# Stepwise substitution of a nanobody against an HPt domain-containing protein from Ruegeria profundi

Target sequence: MADLPLDADIFDTLQDTMGEGFVEDLVNTFLEEAPGLIKEMKAAMVVGDADKFRRGAHSLKSNANVFGATDLAKQARQLELGGLNSDNGPQIEALEDRYAEASAALIEWRDG

Starting nanobody (the binder), numbered sequentially along the chain: EVQLVESGGGLVQAGGSLRLSCVASGIGARILALAWYRQPPGNERDWVATIVRDRTNYADSVKGRFTVSRDNAKNTLYLQMNSLEPEDTATYYCWDFFNQIWGQGTLVTVSS

Folding the sequences together gives this model.
Amino acid sequence: MADLPLDADIFDTLQDTMGEGFVEDLVNTFLEEAPGLIKEMKAAMVVGDADKFRRGAHSLKSNANVFGATDLAKQARQLELGGLNSDNGPQIEALEDRYAEASAALIEWRDG
Amino acid sequence: EVQLVESGGGLVQAGGSLRLSCVASGIGARILALAWYRQPPGNERDWVATIVRDRTNYADSVKGRFTVSRDNAKNTLYLQMNSLEPEDTATYYCWDFFNQIWGQGTLVTVSS
């Protein structure tokens, strides 16, 4: 079976605490901002800016944890801790896959 | 990286007003999704108000008395508290949803 892109305990707690309308606003903000974080990480790889790369990964990890997007957060954490290295290409591709899974689940929740 | 610092707390008589500030600092500090919480003595933290981008929302107990505003140039979130009651006595905290950090808190004491 496919992995669950969002941890239900985390996501349901967010909804229970803050309400669906507020969570919808958070989701929309995340979907608007997260692609820019990934783009900044890719740009940092090209120019060798290790600090900007790590900061983008850190931000994406924190953002993913808001919704319980645990697999995305784990991938972002690996990039944050590992920094710039020869494995970044495959690591960024994996990050983009985890983002696509998380964003699709969030959109399904919002629109379904 | 990102830090939140609250200020503006103090002792005020019932019926009075206070304005709290939450200053966000550090690389990546932005006011996208922040909240005010409060913790009365001996109790749990309770949600007070949120701002997500330009949308604000309030707990029923403070509606009409408390107003959230922001100054993006100063990276500062404000909580204007009017018509204060002894039940508003608490340590007030700022929370950043995307960076998942709390401020250290500022104490508000409302005397009868």
């Amino acid at each position: 079976m496919a992995d669950l892109p969002l941890d239900a305990d985390i996501f349901d707690t967010l909804q229970d605490t803050m309400g669906e309308g507020f969570v919808e606003d958070l989701v929309n903000t995340f979907l608007e901002e997260a692609p820019g974080l990934i783009k900044e990480m890719k740009a940092a790889m090209v120019v060798g800016d290790a600090d900007k790369f790590r900061r983008g990964a850190h931000s994406l990890k924190s953002n993913a944890n808001v919704f319980g997007a645990t697999d995305l957060a784990k991938q972002a954490r690996q990039l944050e801790l590992g920094g710039l290295n020869s494995d970044n290409g495959p690591q960024i591709e994996a990050l983009e896959d985890r983002y696509a899974e998380a964003s699709a689940a969030l959109i399904e929740w919002r629109d379904g | 990286e990102v830090q939140l610092v609250e200020s503006g707390g103090g002792l005020v008589q019932a019926g009075g007003s206070l304005r709290l500030s939450c200053v966000a600092s550090g690389i990546g500090a932005r006011i996208l999704a922040l909240a005010w919480y409060r913790q009365p003595p001996g109790n749990e933290r309770d949600w007070v108000a949120t701002i997500v981008r330009d949308r604000t929302n309030y707990a029923d107990s403070v509606k009409g008395r408390f107003t959230v505003s922001r100054d993006n140039a100063k990276n500062t979130l404000y909580l204007q508290m009017n018509s204060l009651e002894p039940e508003d006595t608490a340590t007030y905290y700022c929370w950043d949803f995307f960076n998942q950090i709390w401020g250290q808190g500022t104490l508000v004491t409302v005397s009868s």

All structures and binding outcomes described here come from computation, and none has been measured.

## 1. R55K+F97L+Q100E

In the starting binder, R55 of CDR2 forms a salt bridge with target D25. In CDR3, F97 rests against target M18 and F22, and Q100 grazes target S62, N65 and V66. With these substitutions, the complex is predicted to form less readily.

Binder K55 stays beside D25 without the salt bridge, L97 trades F22 for L26, and E100 lies against S62. The lost ion pair and aromatic contact may outweigh new salt bridges from binder R30 and R53. The starting design remains the incumbent.

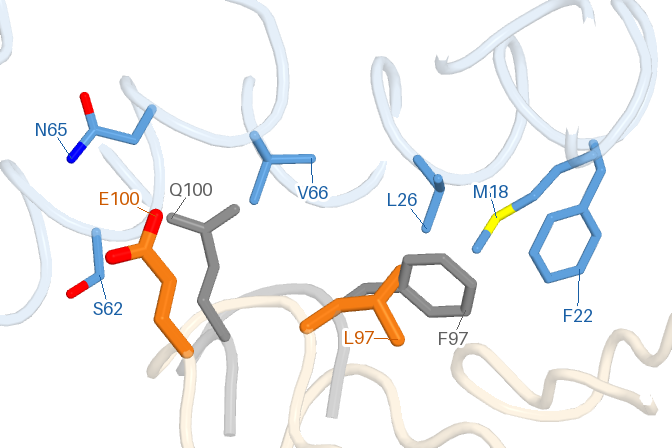
F97L and Q100E near target M18, F22, L26 and S62, with old side chains gray, new ones orange and target residues blue. These views use one predicted model apiece and draw its polar contacts as dashes; the description keeps to bonds found in a majority of the models.

## 2. T50V+F98T

Binder T50, in CDR2, contacts target M18 and F22, while F98 covers a largely hydrophobic patch of target L26, T29, F30, N63, V66 and F67. The variant will presumably bind much more weakly than the incumbent.

No reliable arrangement of the complex emerges. Threonine is probably too short and polar to replace the phenyl ring, although T50V may also contribute. The incumbent is kept.

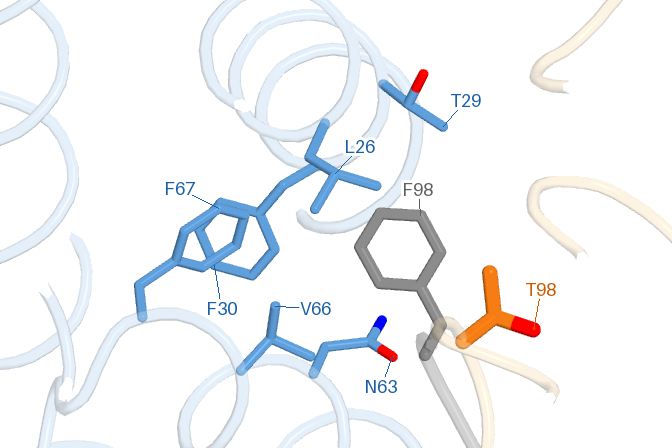
F98T laid onto the earlier design's pose, near target L26, F30, V66 and F67.

## 3. L32A+F98L+N99E

Binder L32, in CDR1, touches target T29 and E33, F98 occupies the hydrophobic patch, and N99 skims target S62. This variant is predicted to be roughly affinity-preserving.

Binder L98 retains target L26, T29, N63 and F67, and its backbone hydrogen-bonds to N63. E99 hydrogen-bonds to target S59 and N63, while A32 hardly reaches T29. Leucine appears to be a workable hydrophobic replacement at 98, perhaps helped by the new polar contacts. The incumbent stands.

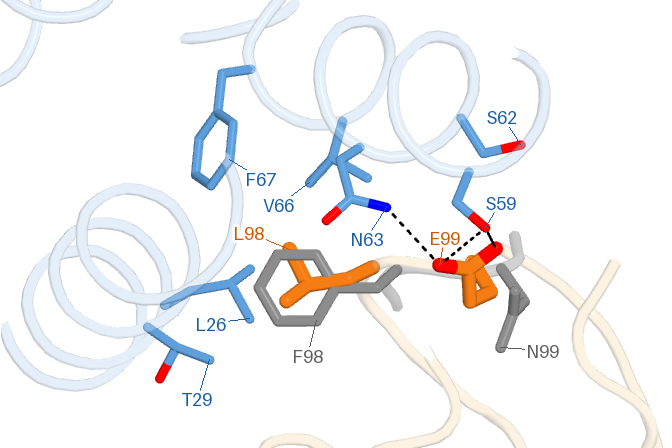
F98L and N99E with target L26, S59, N63 and F67.

## 4. L32V+F97Y

These substitutions replace binder L32, next to target T29 and E33, and F97, next to target M18 and F22. The modelled complex forms about as readily as the incumbent's.

Binder V32 only brushes T29, and Y97 contacts target L14, M18 and L26. Tyrosine seems to exchange one set of nonpolar neighbours for another, and a shorter residue at 32 again appears tolerable. Neither substitution is carried forward.

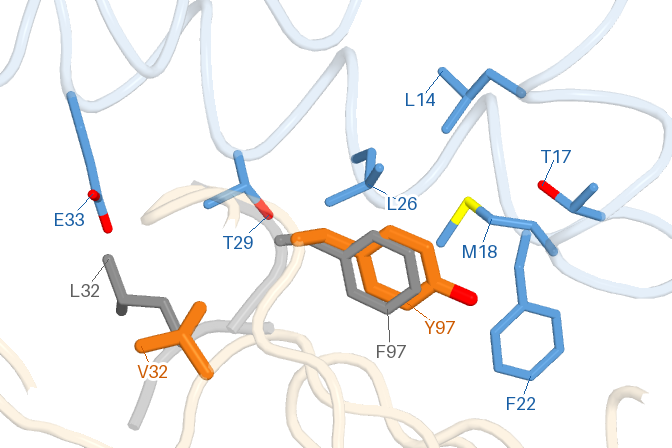
F97Y and L32V with target L14, M18, L26 and T29.

## 5. I27K+Q100L

Binder I27, in CDR1, leans on target R55, and binder Q100 lies loosely by target S62, N65 and V66. Predicted binding is far weaker than the incumbent's.

Binder K27 keeps the contact with target R55 and adds a hydrogen bond from its backbone. L100 meets target S62, and framework W47 loses target M18. The contacts alone hardly explain so large a drop, but a lysine beside an arginine may be repelled, and leucine may suit the polar serine poorly. The incumbent is unchanged.

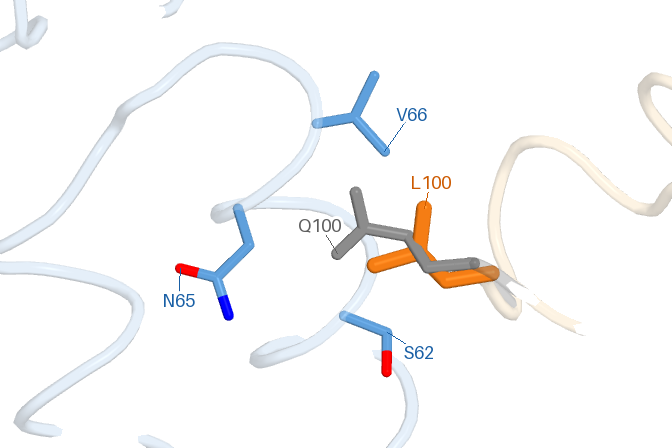
Q100L beside target S62, N65 and V66.

## 6. A33P+F98E+Q100N

Binder A33, in CDR1, is at the fringe of target L26, F98 sits on the patch around target F30 and F67, and Q100 grazes target S62, N65 and V66. The combination is computed to be strongly affinity-lowering.

The binder's position on the target becomes uncertain. Burying a carboxylate among nonpolar side chains is likely to be costly, and proline could also distort CDR1. All these substitutions are discarded.

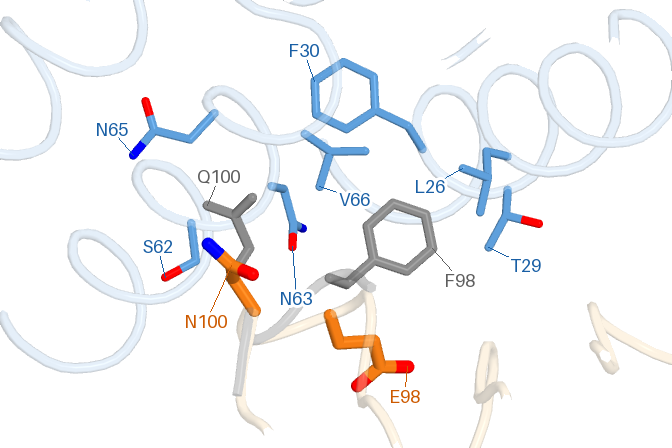
F98E and Q100N superimposed on the earlier design's pose, near target L26, F30, S62 and V66.

## 7. I27V+N57D+N99Q

Binder I27 contacts target R55, N57 of CDR2 has no persistent partner, and N99 lightly touches target S62. If the binder undergoes these substitutions, its complex is expected to form more readily.

Binder V27 retains target R55, D57 still lacks a partner, and Q99 skims target S59 and S62. Binder R55 gains contact with target G21 and F22, so CDR2 may sit more snugly, but no single substitution can be credited. This design becomes the incumbent.

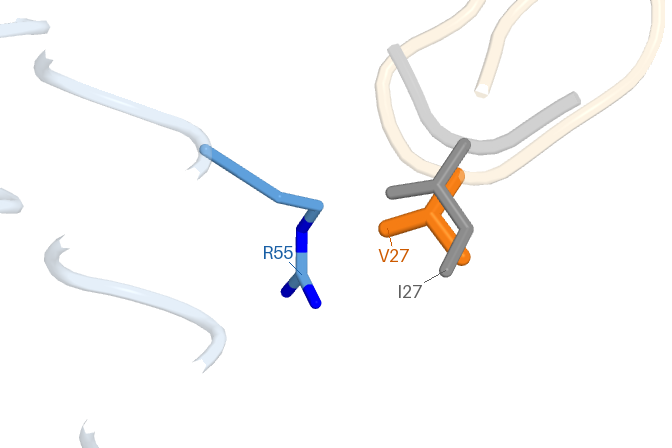
I27V beside target R55.

## 8. A33G+F98W+Q100E

In the incumbent, A33 just reaches target L26, and Q100 just reaches target S62 and V66. Binder F98 contacts target L26, T29, F30, N63 and F67, with a hydrogen bond from its backbone to S62. The variant will presumably show much weaker binding.

The model yields no dependable complex. Tryptophan may be too bulky for a site that accepts phenylalanine or leucine, though a more flexible CDR1 or the added charge could share the blame. Design 7 is retained.

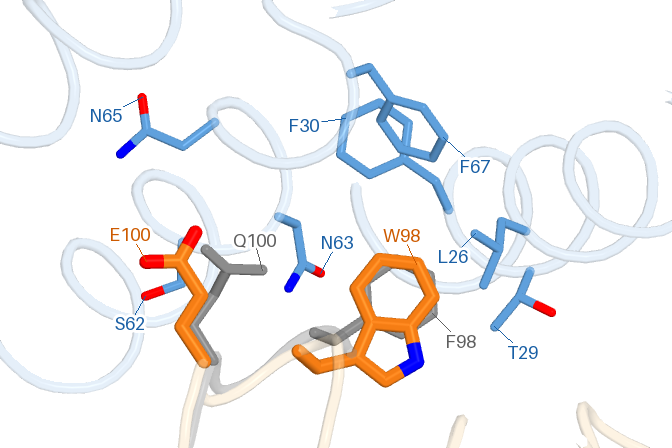
F98W and Q100E with target L26, F30, S62 and F67.

## 9. R53E+R55L

Both arginines belong to the binder's CDR2. R53 forms a salt bridge with target E32 and touches D25 and N28, while R55 pairs with target D25 and lies along G21 and F22. The variant is predicted to be strongly affinity-lowering.

The binder cannot be placed with confidence. Removing both positive charges and presenting a glutamate to this acidic stretch probably turns attraction into repulsion. Design 7 remains the incumbent.

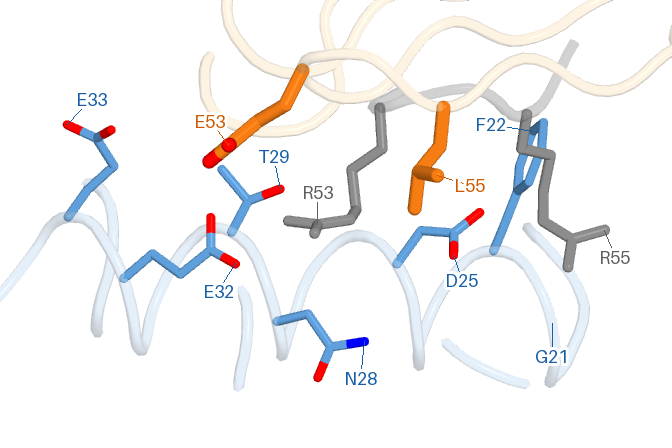
R53E and R55L with target F22, D25, N28 and E32.

## 10. V27I+L34M+T56I

Binder V27 touches target R55, whereas L34 in CDR1 and T56 in CDR2 make no lasting contact with the target. With these substitutions, the complex is predicted to form more readily.

The restored I27 also touches target R55, and M34 and I56 remain without target partners. The contacts do not explain the gain, which might arise indirectly from loop shape. This design is the new incumbent.

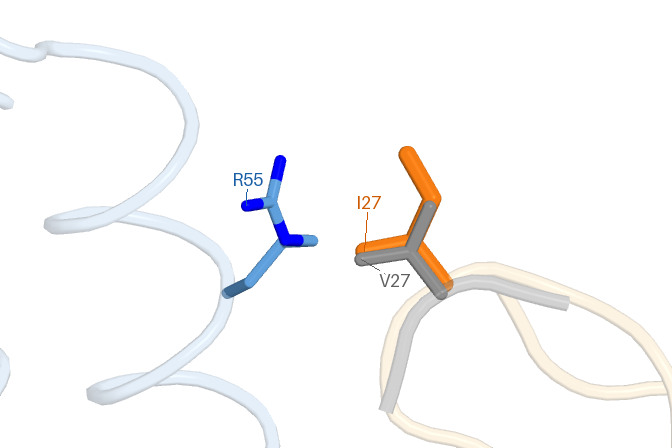
V27I next to target R55.

## 11. T50G+F97I

Binder T50 now rests on target F22, and F97 on target M18, F22 and L26. The variant is expected to bind more strongly than the incumbent.

Binder I97 keeps those partners and adds target V66, while G50 scarcely touches F22. Binder W47 gains target T17, D57 gains F22 and Q100 gains S62, although R53 leaves target D25. Reduced bulk at 50 and a branched side chain at 97 may together allow a closer fit. Both substitutions are carried forward into the new incumbent.

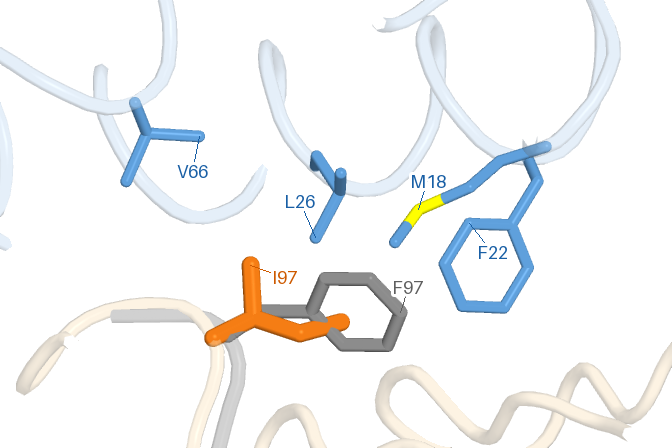
F97I among target M18, F22, L26 and V66.

## 12. R30N+G50Y+F98Y

Binder R30, in CDR1, forms a salt bridge with target E33, G50 is marginally in contact with target F22, and F98 fills the hydrophobic patch. This variant is computed to be strongly affinity-lowering.

Binder N30 has no stable partner. Y98 hydrogen-bonds to the backbone of target L26 but loses F30 and the backbone bond to S62. Y50 contacts target M18 and F22, while I97 loses F22 and V66. The larger side chains may disturb the hydrophobic fit, compounding the loss of the R30 salt bridge. Design 11 stays.

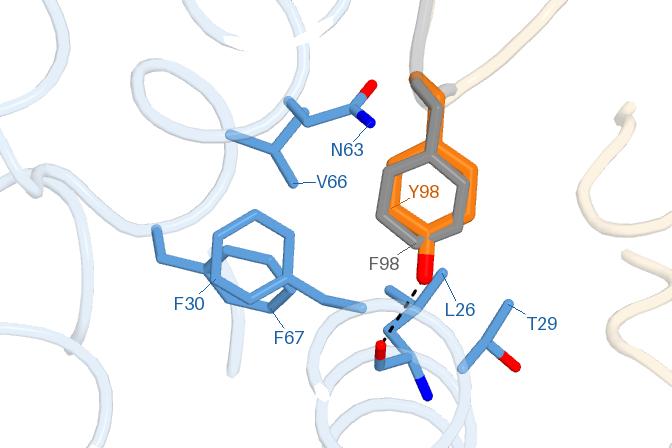
F98Y with target L26, T29, F30 and F67.

## 13. R53P+D57Q+F98D

Binder R53 now hydrogen-bonds to target T29 and forms salt bridges with E32 and E33. D57 touches target F22, and F98 lies on the patch around target F30 and F67. The complex is predicted to form far less readily after these substitutions.

No credible binding geometry is obtained. Proline cannot supply the arginine's charge, and aspartate is poorly suited to a nonpolar site, so either change could be responsible. The incumbent is kept.

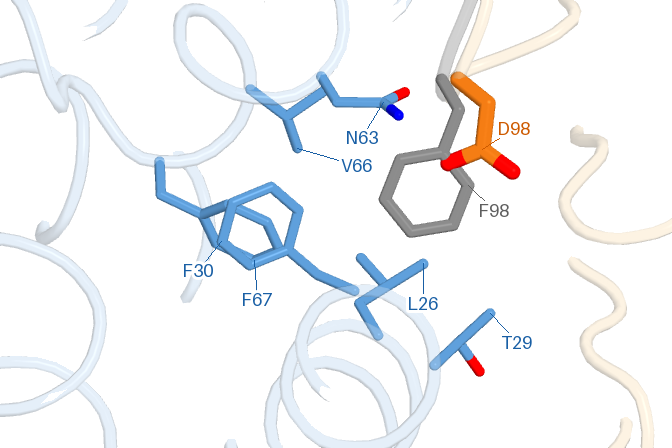
F98D overlaid on the earlier design's pose, near target L26, F30, N63 and F67.

## 14. L32I+D57T+I97A

Binder L32 contacts target T29, D57 contacts target F22, and I97 spans target M18, F22, L26 and V66. The variant will presumably bind much more weakly than the incumbent.

Binder A97 retains only L26, I32 grazes T29, and T57 moves to target G21. Binder A35 and W47 pick up F22, but the R30 salt bridge and R53 hydrogen bond disappear. Alanine probably leaves a gap that lets the interface shift. The incumbent stands.

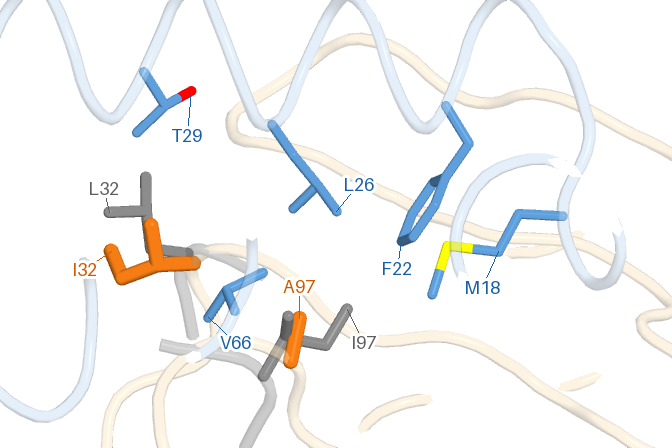
I97A and L32I with target M18, F22, L26 and T29.

## 15. V52I+I97V+Q99W

Binder V52, in CDR2, nestles against target F22, D25 and L26. I97 contacts target M18, F22, L26 and V66, and Q99 skims target H58, S59 and S62. The variant is predicted to be strongly affinity-lowering.

Its placement on the target is unresolved. Added bulk at 52 or 99 could crowd the interface, and valine may underfill the site at 97, but these effects cannot be separated. Design 11 is retained.

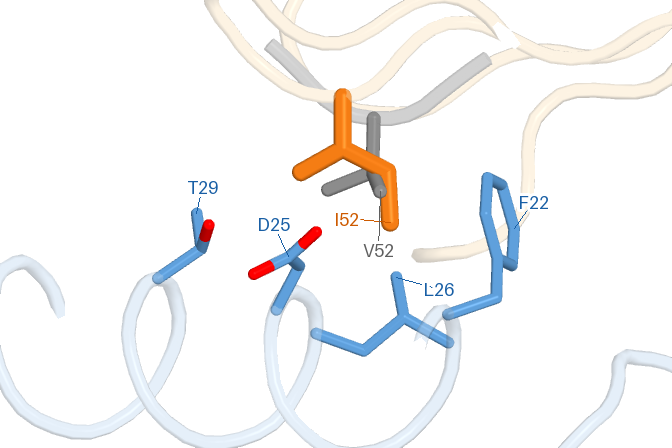
V52I beside target F22, D25, L26 and T29.

## 16. I27K+R53Y

Binder I27 lies against target R55, and binder R53 engages target T29, E32 and E33. With these substitutions, the modelled complex forms far less readily.

Binder K27 places its positive charge close to target R55, and Y53 touches T29 without the hydrogen bond or salt bridges. Binder R55 regains its salt bridge to target D25, which apparently cannot offset the repulsion and lost pairings. Neither substitution is kept.

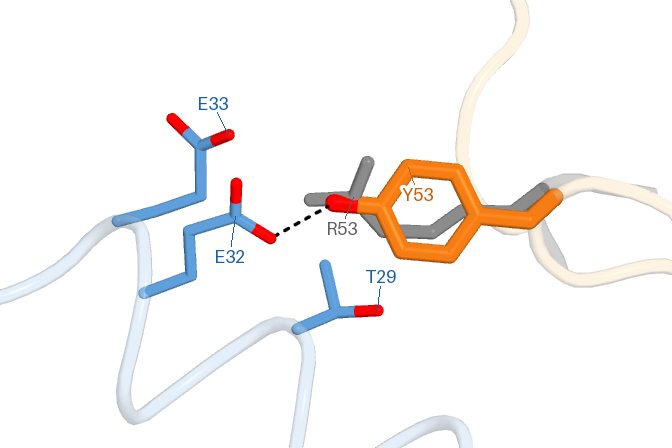
R53Y with target T29, E32 and E33.

## Final design and what the predictions favor

Design 11 is the best overall, with a confidently modelled interface and much stronger predicted binding than the starting nanobody. It carries L34M+T50G+T56I+N57D+F97I+N99Q.

Final sequence: EVQLVESGGGLVQAGGSLRLSCVASGIGARILAMAWYRQPPGNERDWVAGIVRDRIDYADSVKGRFTVSRDNAKNTLYLQMNSLEPEDTATYYCWDIFQQIWGQGTLVTVSS

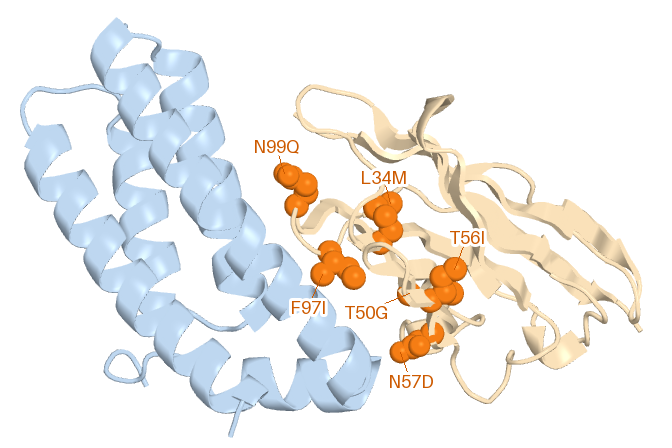
The whole final complex, with the target pale blue, the binder pale orange and side chains that differ from the start as orange spheres.

The predictions favor a hydrophobic core against the target's helices. Binder position 98 needs a medium-sized nonpolar side chain for target L26, F30 and F67. Phenylalanine serves and leucine appears tolerated, whereas designs with threonine, acidic residues, tyrosine or tryptophan all fare much worse. At binder 97, isoleucine paired with G50 is preferred against target M18, F22, L26 and V66, and designs with alanine or valine do poorly. Binder V52, W47 and W95 extend the coverage of target F22 and M18.

Around this core, the predictions favor arginines at binder 30, 53 and 55, facing acidic target E33, E32 and D25, and an uncharged aliphatic residue at binder 27, beside target R55. Because substitutions were always tested in groups, each preference is an inference. The main changes to avoid are lysine at binder 27, loss of these arginines, and polar or oversized side chains at binder 98.